# Substitutions in a nanobody against a Christensenella shell protein

The target is a major carboxysome shell protein 1A family protein from Christensenella.

Target sequence: MAKKKETIGTGKARTSAAGQKKMPRVQKKDALGIVECRGITAAIEAADSMVKTANVEVIGSQKIGNALIYTAVIGEVDAVREAVKAGSETAQRLGELYAAHVMTRPDDTIFEIIEIISR

Starting nanobody, numbered sequentially along the chain: DVQLVESGGGLVQPGGSLRLSCAASGDGFSKDIMGWYRQAPGKQRELVATILSNGTTGYADSVKGRFTISRDNAKNTVYLQMNSLRPEDTAVYYCNALRFLPGGGPEHYWGQGTLVTVSS

A model of the two together, with the target as the first chain:
Amino acid sequence: MAKKKETIGTGKARTSAAGQKKMPRVQKKDALGIVECRGITAAIEAADSMVKTANVEVIGSQKIGNALIYTAVIGEVDAVREAVKAGSETAQRLGELYAAHVMTRPDDTIFEIIEIISR
Amino acid sequence: DVQLVESGGGLVQPGGSLRLSCAASGDGFSKDIMGWYRQAPGKQRELVATILSNGTTGYADSVKGRFTISRDNAKNTVYLQMNSLRPEDTAVYYCNALRFLPGGGPEHYWGQGTLVTVSS
Repeated sequence: MAKKKETIGTGKARTSAAGQKKMPRVQKKDALGIVECRGITAAIEAADSMVKTANVEVIGSQKIGNALIYTAVIGEVDAVREAVKAGSETAQRLGELYAAHVMTRPDDTIFEIIEIISR
Repeated sequence: DVQLVESGGGLVQPGGSLRLSCAASGDGFSKDIMGWYRQAPGKQRELVATILSNGTTGYADSVKGRFTISRDNAKNTVYLQMNSLRPEDTAVYYCNALRFLPGGGPEHYWGQGTLVTVSS
């Protein structure tokens, strides 16, 4: 299948939007960072710290029950590492940090999951 | 280090219902992201529904409103209630657990699959 040359290029909504609101397009080289914490204030401040500390984009943030909140960001691996470090430190200071992860080469499945739970 | 066993598949008429179950062994289930995927002959495996540790759910557009995923952390089990089944829902359904490991990337664990056939 040749493609393309297509065409393409572009962020195709090839799929669309399927559901999303503004789902950011995820690049194949993007790393994924996740901070999960207890406390809405801690989560808001952690997310703010993440985006102010590094050039990352939030692709999902959801209240997950019992005051647990996750925030997921994408960007280049170094930016994601810095963001997750800053966010987890903020979350630990203001609440209870549950998990902080950086995935340098996440597979497409995790992005599909984040997308469908965010809509 | 987690094992998943699906059950509940079978043959059903269009418009019918089935409930799939996936029992997980090992510890850590309550923190896993659970999901159901399906693969029809000749097609790629696709995500059908997912449920986070806190109960938040997501569904593929093709099943939204007809399928419901749920979990019972006390029983280490995730369910997929499938209603208003259609022939295009025919597939092998796989349970998946996605676990985040400290310092590493996520790991997927898959069950063996259970066949659902919707045929008139």

All structures and outcomes described here are computed predictions rather than experimental measurements.

## G58N/G105S

G58N/G105S is computed to be unfavorable relative to the starting design, the initial reference. Binder Gly58 in CDR2 grazes target Ile116 and Ile117, while Gly105 in CDR3 has no stable partner. Asparagine may crowd the target helix, but the variant cannot be placed reliably.

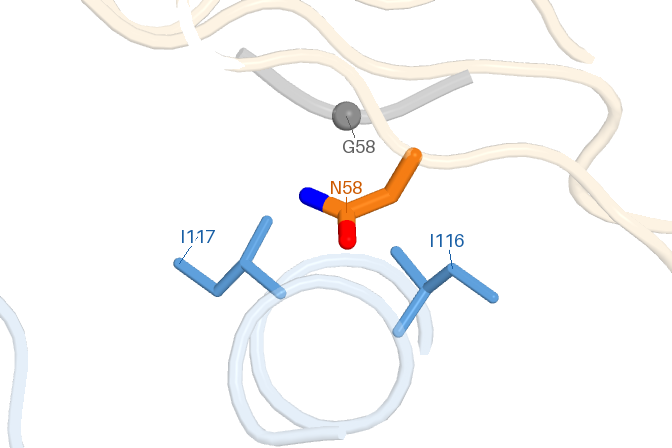
G58N near target Ile116 and Ile117, with the old side chain gray, the new one orange and target residues blue. Throughout, dashed lines are the polar contacts of just the one model drawn; only those that persist from model to model count as bonds in the text.

## L52D/G58S

L52D/G58S is also computed to be unfavorable. In the reference, binder Leu52 rests against target Ile117, with Gly58 nearby. The variant has no dependable pose, though a carboxylate and a hydroxyl plausibly suit this nonpolar surface poorly.

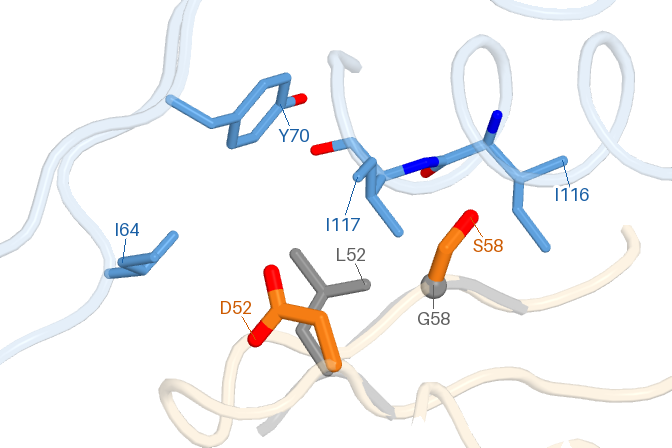
L52D/G58S on the reference pose, with target Ile64, Tyr70, Ile116 and Ile117.

## L52P/F100L

The computed effect of L52P/F100L is strongly unfavorable. The substitutions alter two hydrophobic contacts, binder Leu52 with target Ile117 and binder Phe100 with target Met103. Proline may distort CDR2 and leucine lacks the broad aromatic face, but the resulting geometry is uncertain.

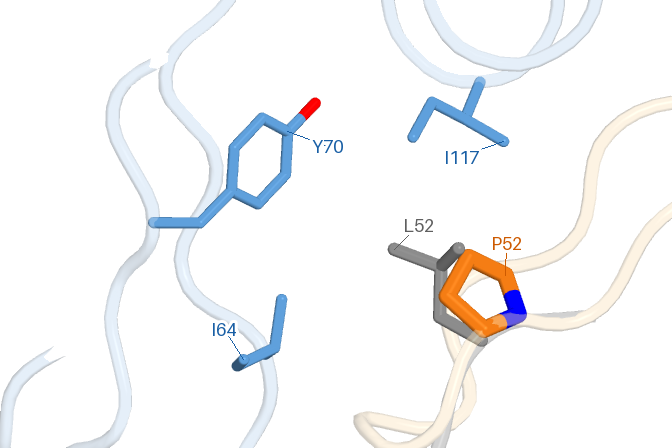
L52P on the reference pose, with target Ile64, Tyr70 and Ile117.

## N54F/G58D

N54F/G58D is computed to be strongly unfavorable. Binder Asn54 contacts target Ile64 and hydrogen-bonds to the Lys63 backbone, a bond that a phenyl ring cannot make. No reliable pose emerges. All three replacements of binder Gly58 fare poorly, suggesting limited room there, although none is tested alone.

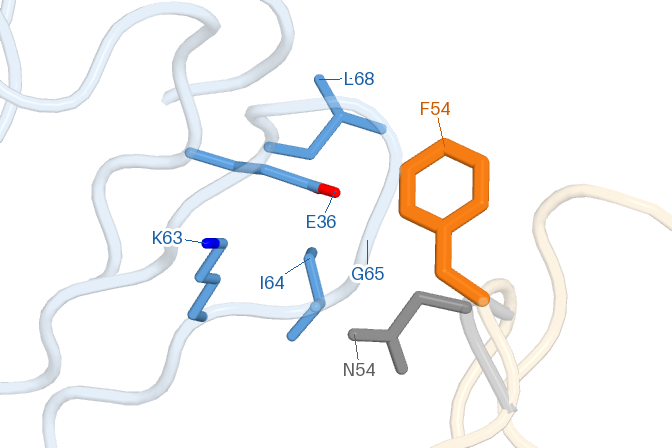
N54F on the reference pose, with target Glu36, Lys63 and Ile64.

## G103S/P106Q

G103S/P106Q is computed to be strongly favorable and becomes the reference. Neither original CDR3 residue holds a stable contact. Binder Gln106 now lies against target Met103 and hydrogen-bonds to the Arg105 backbone, while binder Ser103 brushes target Arg81 and Thr104. Glutamine's length and amide plausibly suit this exposed backbone.

The nanobody also repositions: its Lys31 bonds to the target Tyr98 backbone, and its Leu52 side chain and Ser53 backbone engage target Glu36. The gain may therefore involve all three loops.

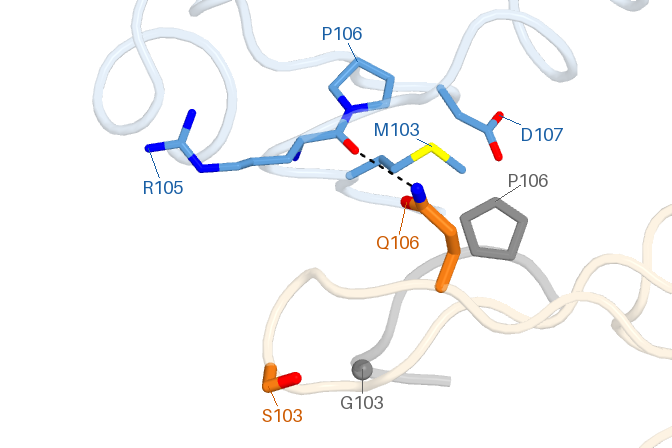
G103S/P106Q with target Met103, Arg105, Pro106 and Asp107.

## S103A/H108D

Against the new reference, S103A/H108D is computed to be strongly unfavorable. Binder His108 hydrogen-bonds to target Asp107, whereas Asp108 sets a negative charge beside it, probably causing repulsion despite a new bond to target Thr109. Binder Ala103 loses serine's light contacts, and the shifted pose separates Lys31 from target Tyr98 and Leu52 from target Glu36 and Tyr70.

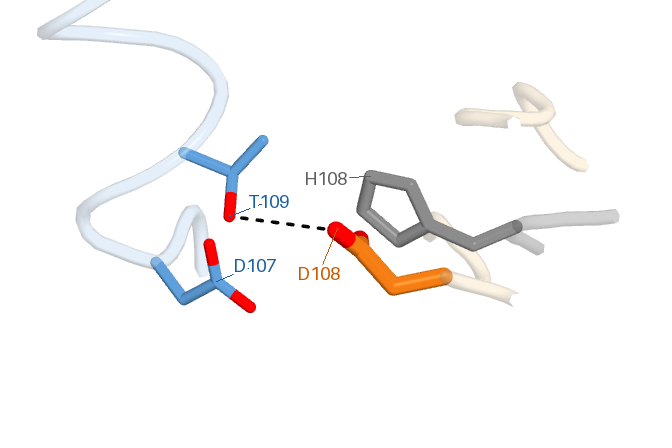
H108D with target Asp107 and Thr109.

## S53V/L98W

S53V/L98W is computed to be unfavorable. Binder Val53 adds packing and keeps the backbone bond to target Glu36, but lacks serine's hydroxyl bond. Binder Trp98 extends leucine's contacts with target Met103 and Ile110 to Thr109 and Ile113. Meanwhile, binder Lys31, Ile33 and His108 lose contacts, so the larger ring may displace its neighbors.

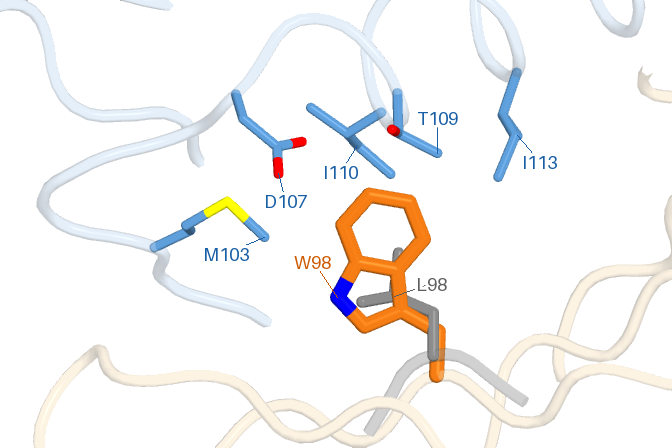
L98W with target Met103, Thr109, Ile110 and Ile113.

## T50L/S103F

For T50L/S103F, the computed result is strongly unfavorable. Binder Leu50 meets target Ile113 and Ile116 just as threonine does, and binder Phe103 finds no lasting partner. The pose moves, perhaps to accommodate the added bulk, and contacts with target Glu36 and Tyr98 are lost.

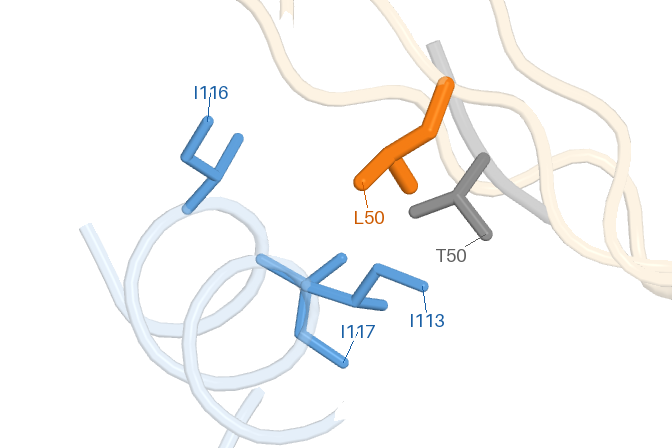
T50L with target Ile113, Ile116 and Ile117.

## K31L/Y59G

K31L/Y59G is computed to be unfavorable. Leucine in CDR1 cannot reproduce the hydrogen bond from binder Lys31 to the target Tyr98 backbone. Binder Tyr59 only skims target Ile116 and Arg119, but glycine may loosen CDR2. In the altered pose, binder Asn54 and Thr56 gain contacts while Thr50, Leu52 and Ser53 lose some.

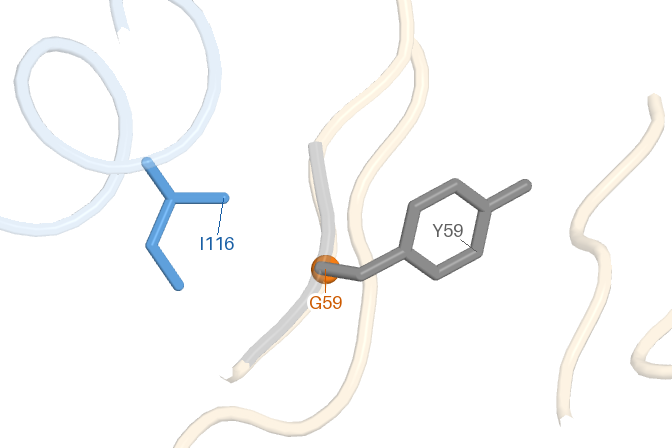
Y59G near target Ile116, with the reference overlaid on the new pose.

## M34L/T56I

M34L/T56I is computed to be favorable, and both substitutions are carried forward. Binder Thr56 contacts target Tyr70, whereas Ile56 also reaches Ile64, Leu68, Ile69 and Ile117. Binder Ser103 gains a backbone bond to target Arg81. Filling the hydrophobic patch is the likely explanation, although binder position 34, which has no stable target contact before or after, could contribute indirectly.

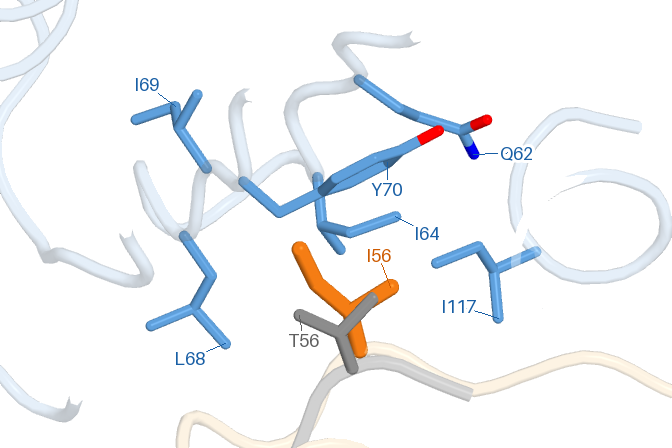
T56I with target Ile64, Leu68, Ile69, Tyr70 and Ile117.

## I56T/Q106E

Relative to this reference, I56T/Q106E is computed to be strongly unfavorable. The restored binder Thr56 leaves the hydrophobic patch. Binder Glu106 still contacts target Met103 but bonds to the backbone of Asp107 instead of Arg105, perhaps because a carboxylate cannot donate a hydrogen bond. The pose changes, costing binder Lys31 and Leu52 contacts.

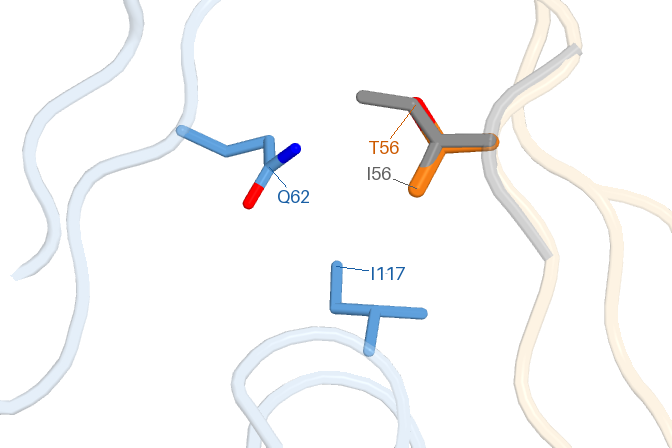
I56T near target Gln62 and Ile117, with the reference overlaid on the new pose.

## G104I/H108N

G104I/H108N is computed to be strongly unfavorable. The backbone of binder Gly104 hydrogen-bonds to target Thr104, and Ile104 loses this pairing. Binder Asn108 keeps histidine's partners, target Asp107 and Thr109, so the likelier cause is a loop shape that needs glycine. Binder Thr50, Phe100 and Ser103 also lose contacts.

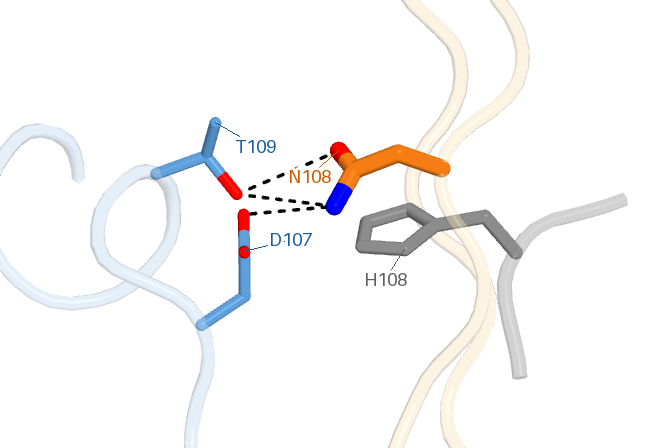
H108N with target Asp107 and Thr109.

## K31L/I56V

The computed effect of K31L/I56V is strongly unfavorable. Binder Leu31 again forfeits the bond to target Tyr98. The shorter Val56 retains target Ile64 and Ile117 but misses Leu68, Ile69 and Tyr70, suggesting that reach matters alongside hydrophobicity. Binder Leu52 and Ser53 release target Glu36, and extra packing by binder Gln106 does not compensate.

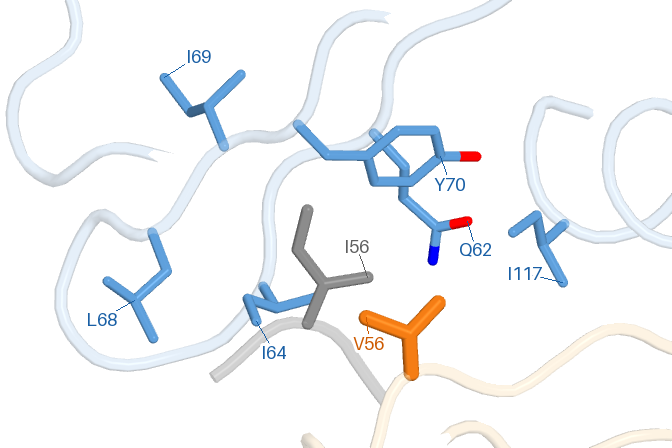
I56V with target Ile64, Leu68, Ile69, Tyr70 and Ile117.

## Y59Q/F100L

Y59Q/F100L is computed to be strongly unfavorable. Binder Gln59 stays peripheral, and Leu100 keeps phenylalanine's partners, target His101 and Met103. Binder Ser103 loses its bond to target Arg81, while binder Gln106 gains contact with target Pro106. These modest changes do not explain so large an effect.

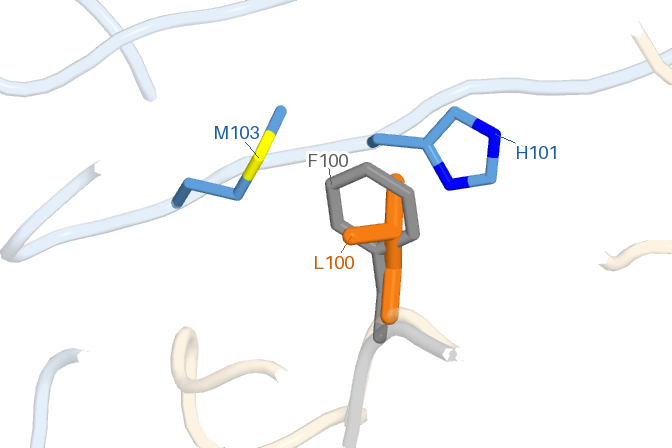
F100L near target His101 and Met103, with the reference overlaid on the new pose.

## I33Q/G55V

For I33Q/G55V, the computed outcome is strongly unfavorable. Binder Ile33 sits against target Ile113, which the polar Gln33 only grazes. Binder Val55 loses glycine's slight contact with target Leu68 and may strain the CDR2 turn, since neighboring Ser53 and Asn54 lose backbone bonds to target Glu36. The bond to target Tyr98 also disappears.

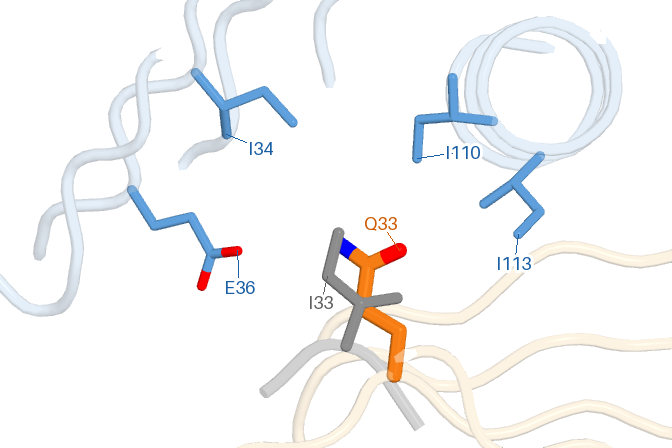
I33Q with target Ile34, Glu36, Ile110 and Ile113.

## T50L/Y59M

T50L/Y59M is computed to be strongly unfavorable. Binder Leu50 keeps target Ile113 and trades Ile116 for Ile117, while Met59 remains marginal. Binder Ile33 and Leu47 lose target Ile113, and binder Ile56 loses target Ile117. Both Leu50 variants are consistent with a larger side chain disturbing the surrounding fit.

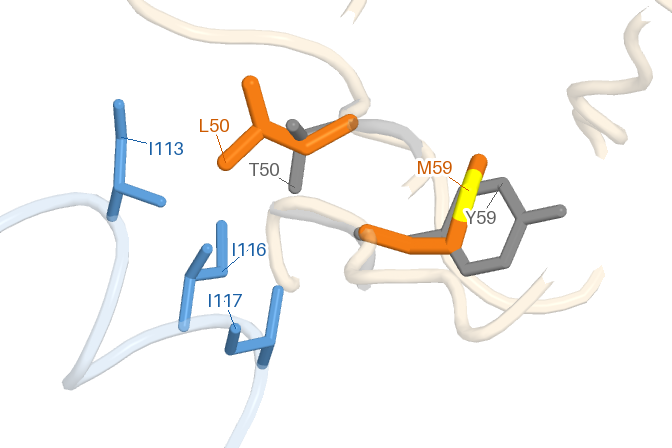
T50L/Y59M near target Ile113, Ile116 and Ile117, with the reference overlaid on the new pose.

## G103S/P106Q/M34L/T56I and the target's preferences

The best design combines these four substitutions and is computed to be strongly favorable relative to the start, with a confidently predicted interface.

Final sequence: DVQLVESGGGLVQPGGSLRLSCAASGDGFSKDILGWYRQAPGKQRELVATILSNGITGYADSVKGRFTISRDNAKNTVYLQMNSLRPEDTAVYYCNALRFLPSGGQEHYWGQGTLVTVSS

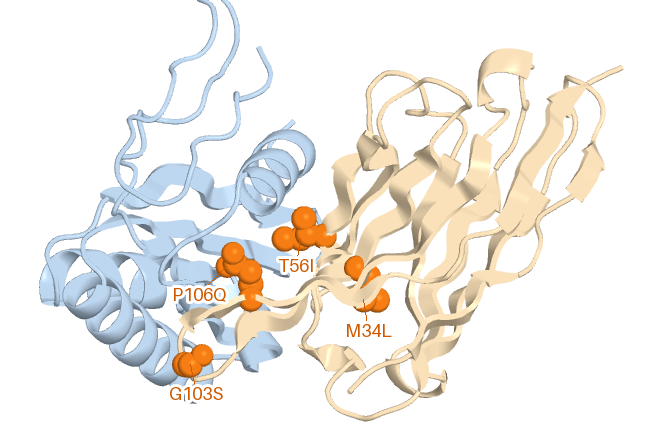
The final complex, with the target pale blue, the binder pale orange and the substituted side chains as orange spheres.

The predictions favor closely fitted, largely nonpolar side chains against the target helix bearing Ile113, Ile116 and Ile117, supplied by binder Ile33, Leu47, Thr50 and Leu52. Binder Ile56 has the reach to bridge that helix and the target patch around Ile64 and Tyr70. Binder Leu98 covers target Ile110, and the aromatic Phe100 covers target His101 and Met103.

Around this core, they favor hydrogen-bonding groups. Binder Ser53 and Asn54 engage target Glu36, and binder His108 engages target Asp107. Binder Lys31, Gly104 and Gln106 bond to the target backbone at Tyr98, Thr104 and Arg105, respectively. The binder's Ser103 backbone meets target Arg81, and its Asp61 forms a salt bridge with target Arg119.

The predictions disfavor variants with acidic residues at binder positions 52, 58, 106 or 108, bulky replacements at 50, 98 or 103, or a shorter side chain at 56. They also favor retaining binder Lys31, Ile33, Tyr59, Phe100 and the glycines at 55, 58 and 104. Because every variant carries two substitutions, these preferences for individual positions remain inferences.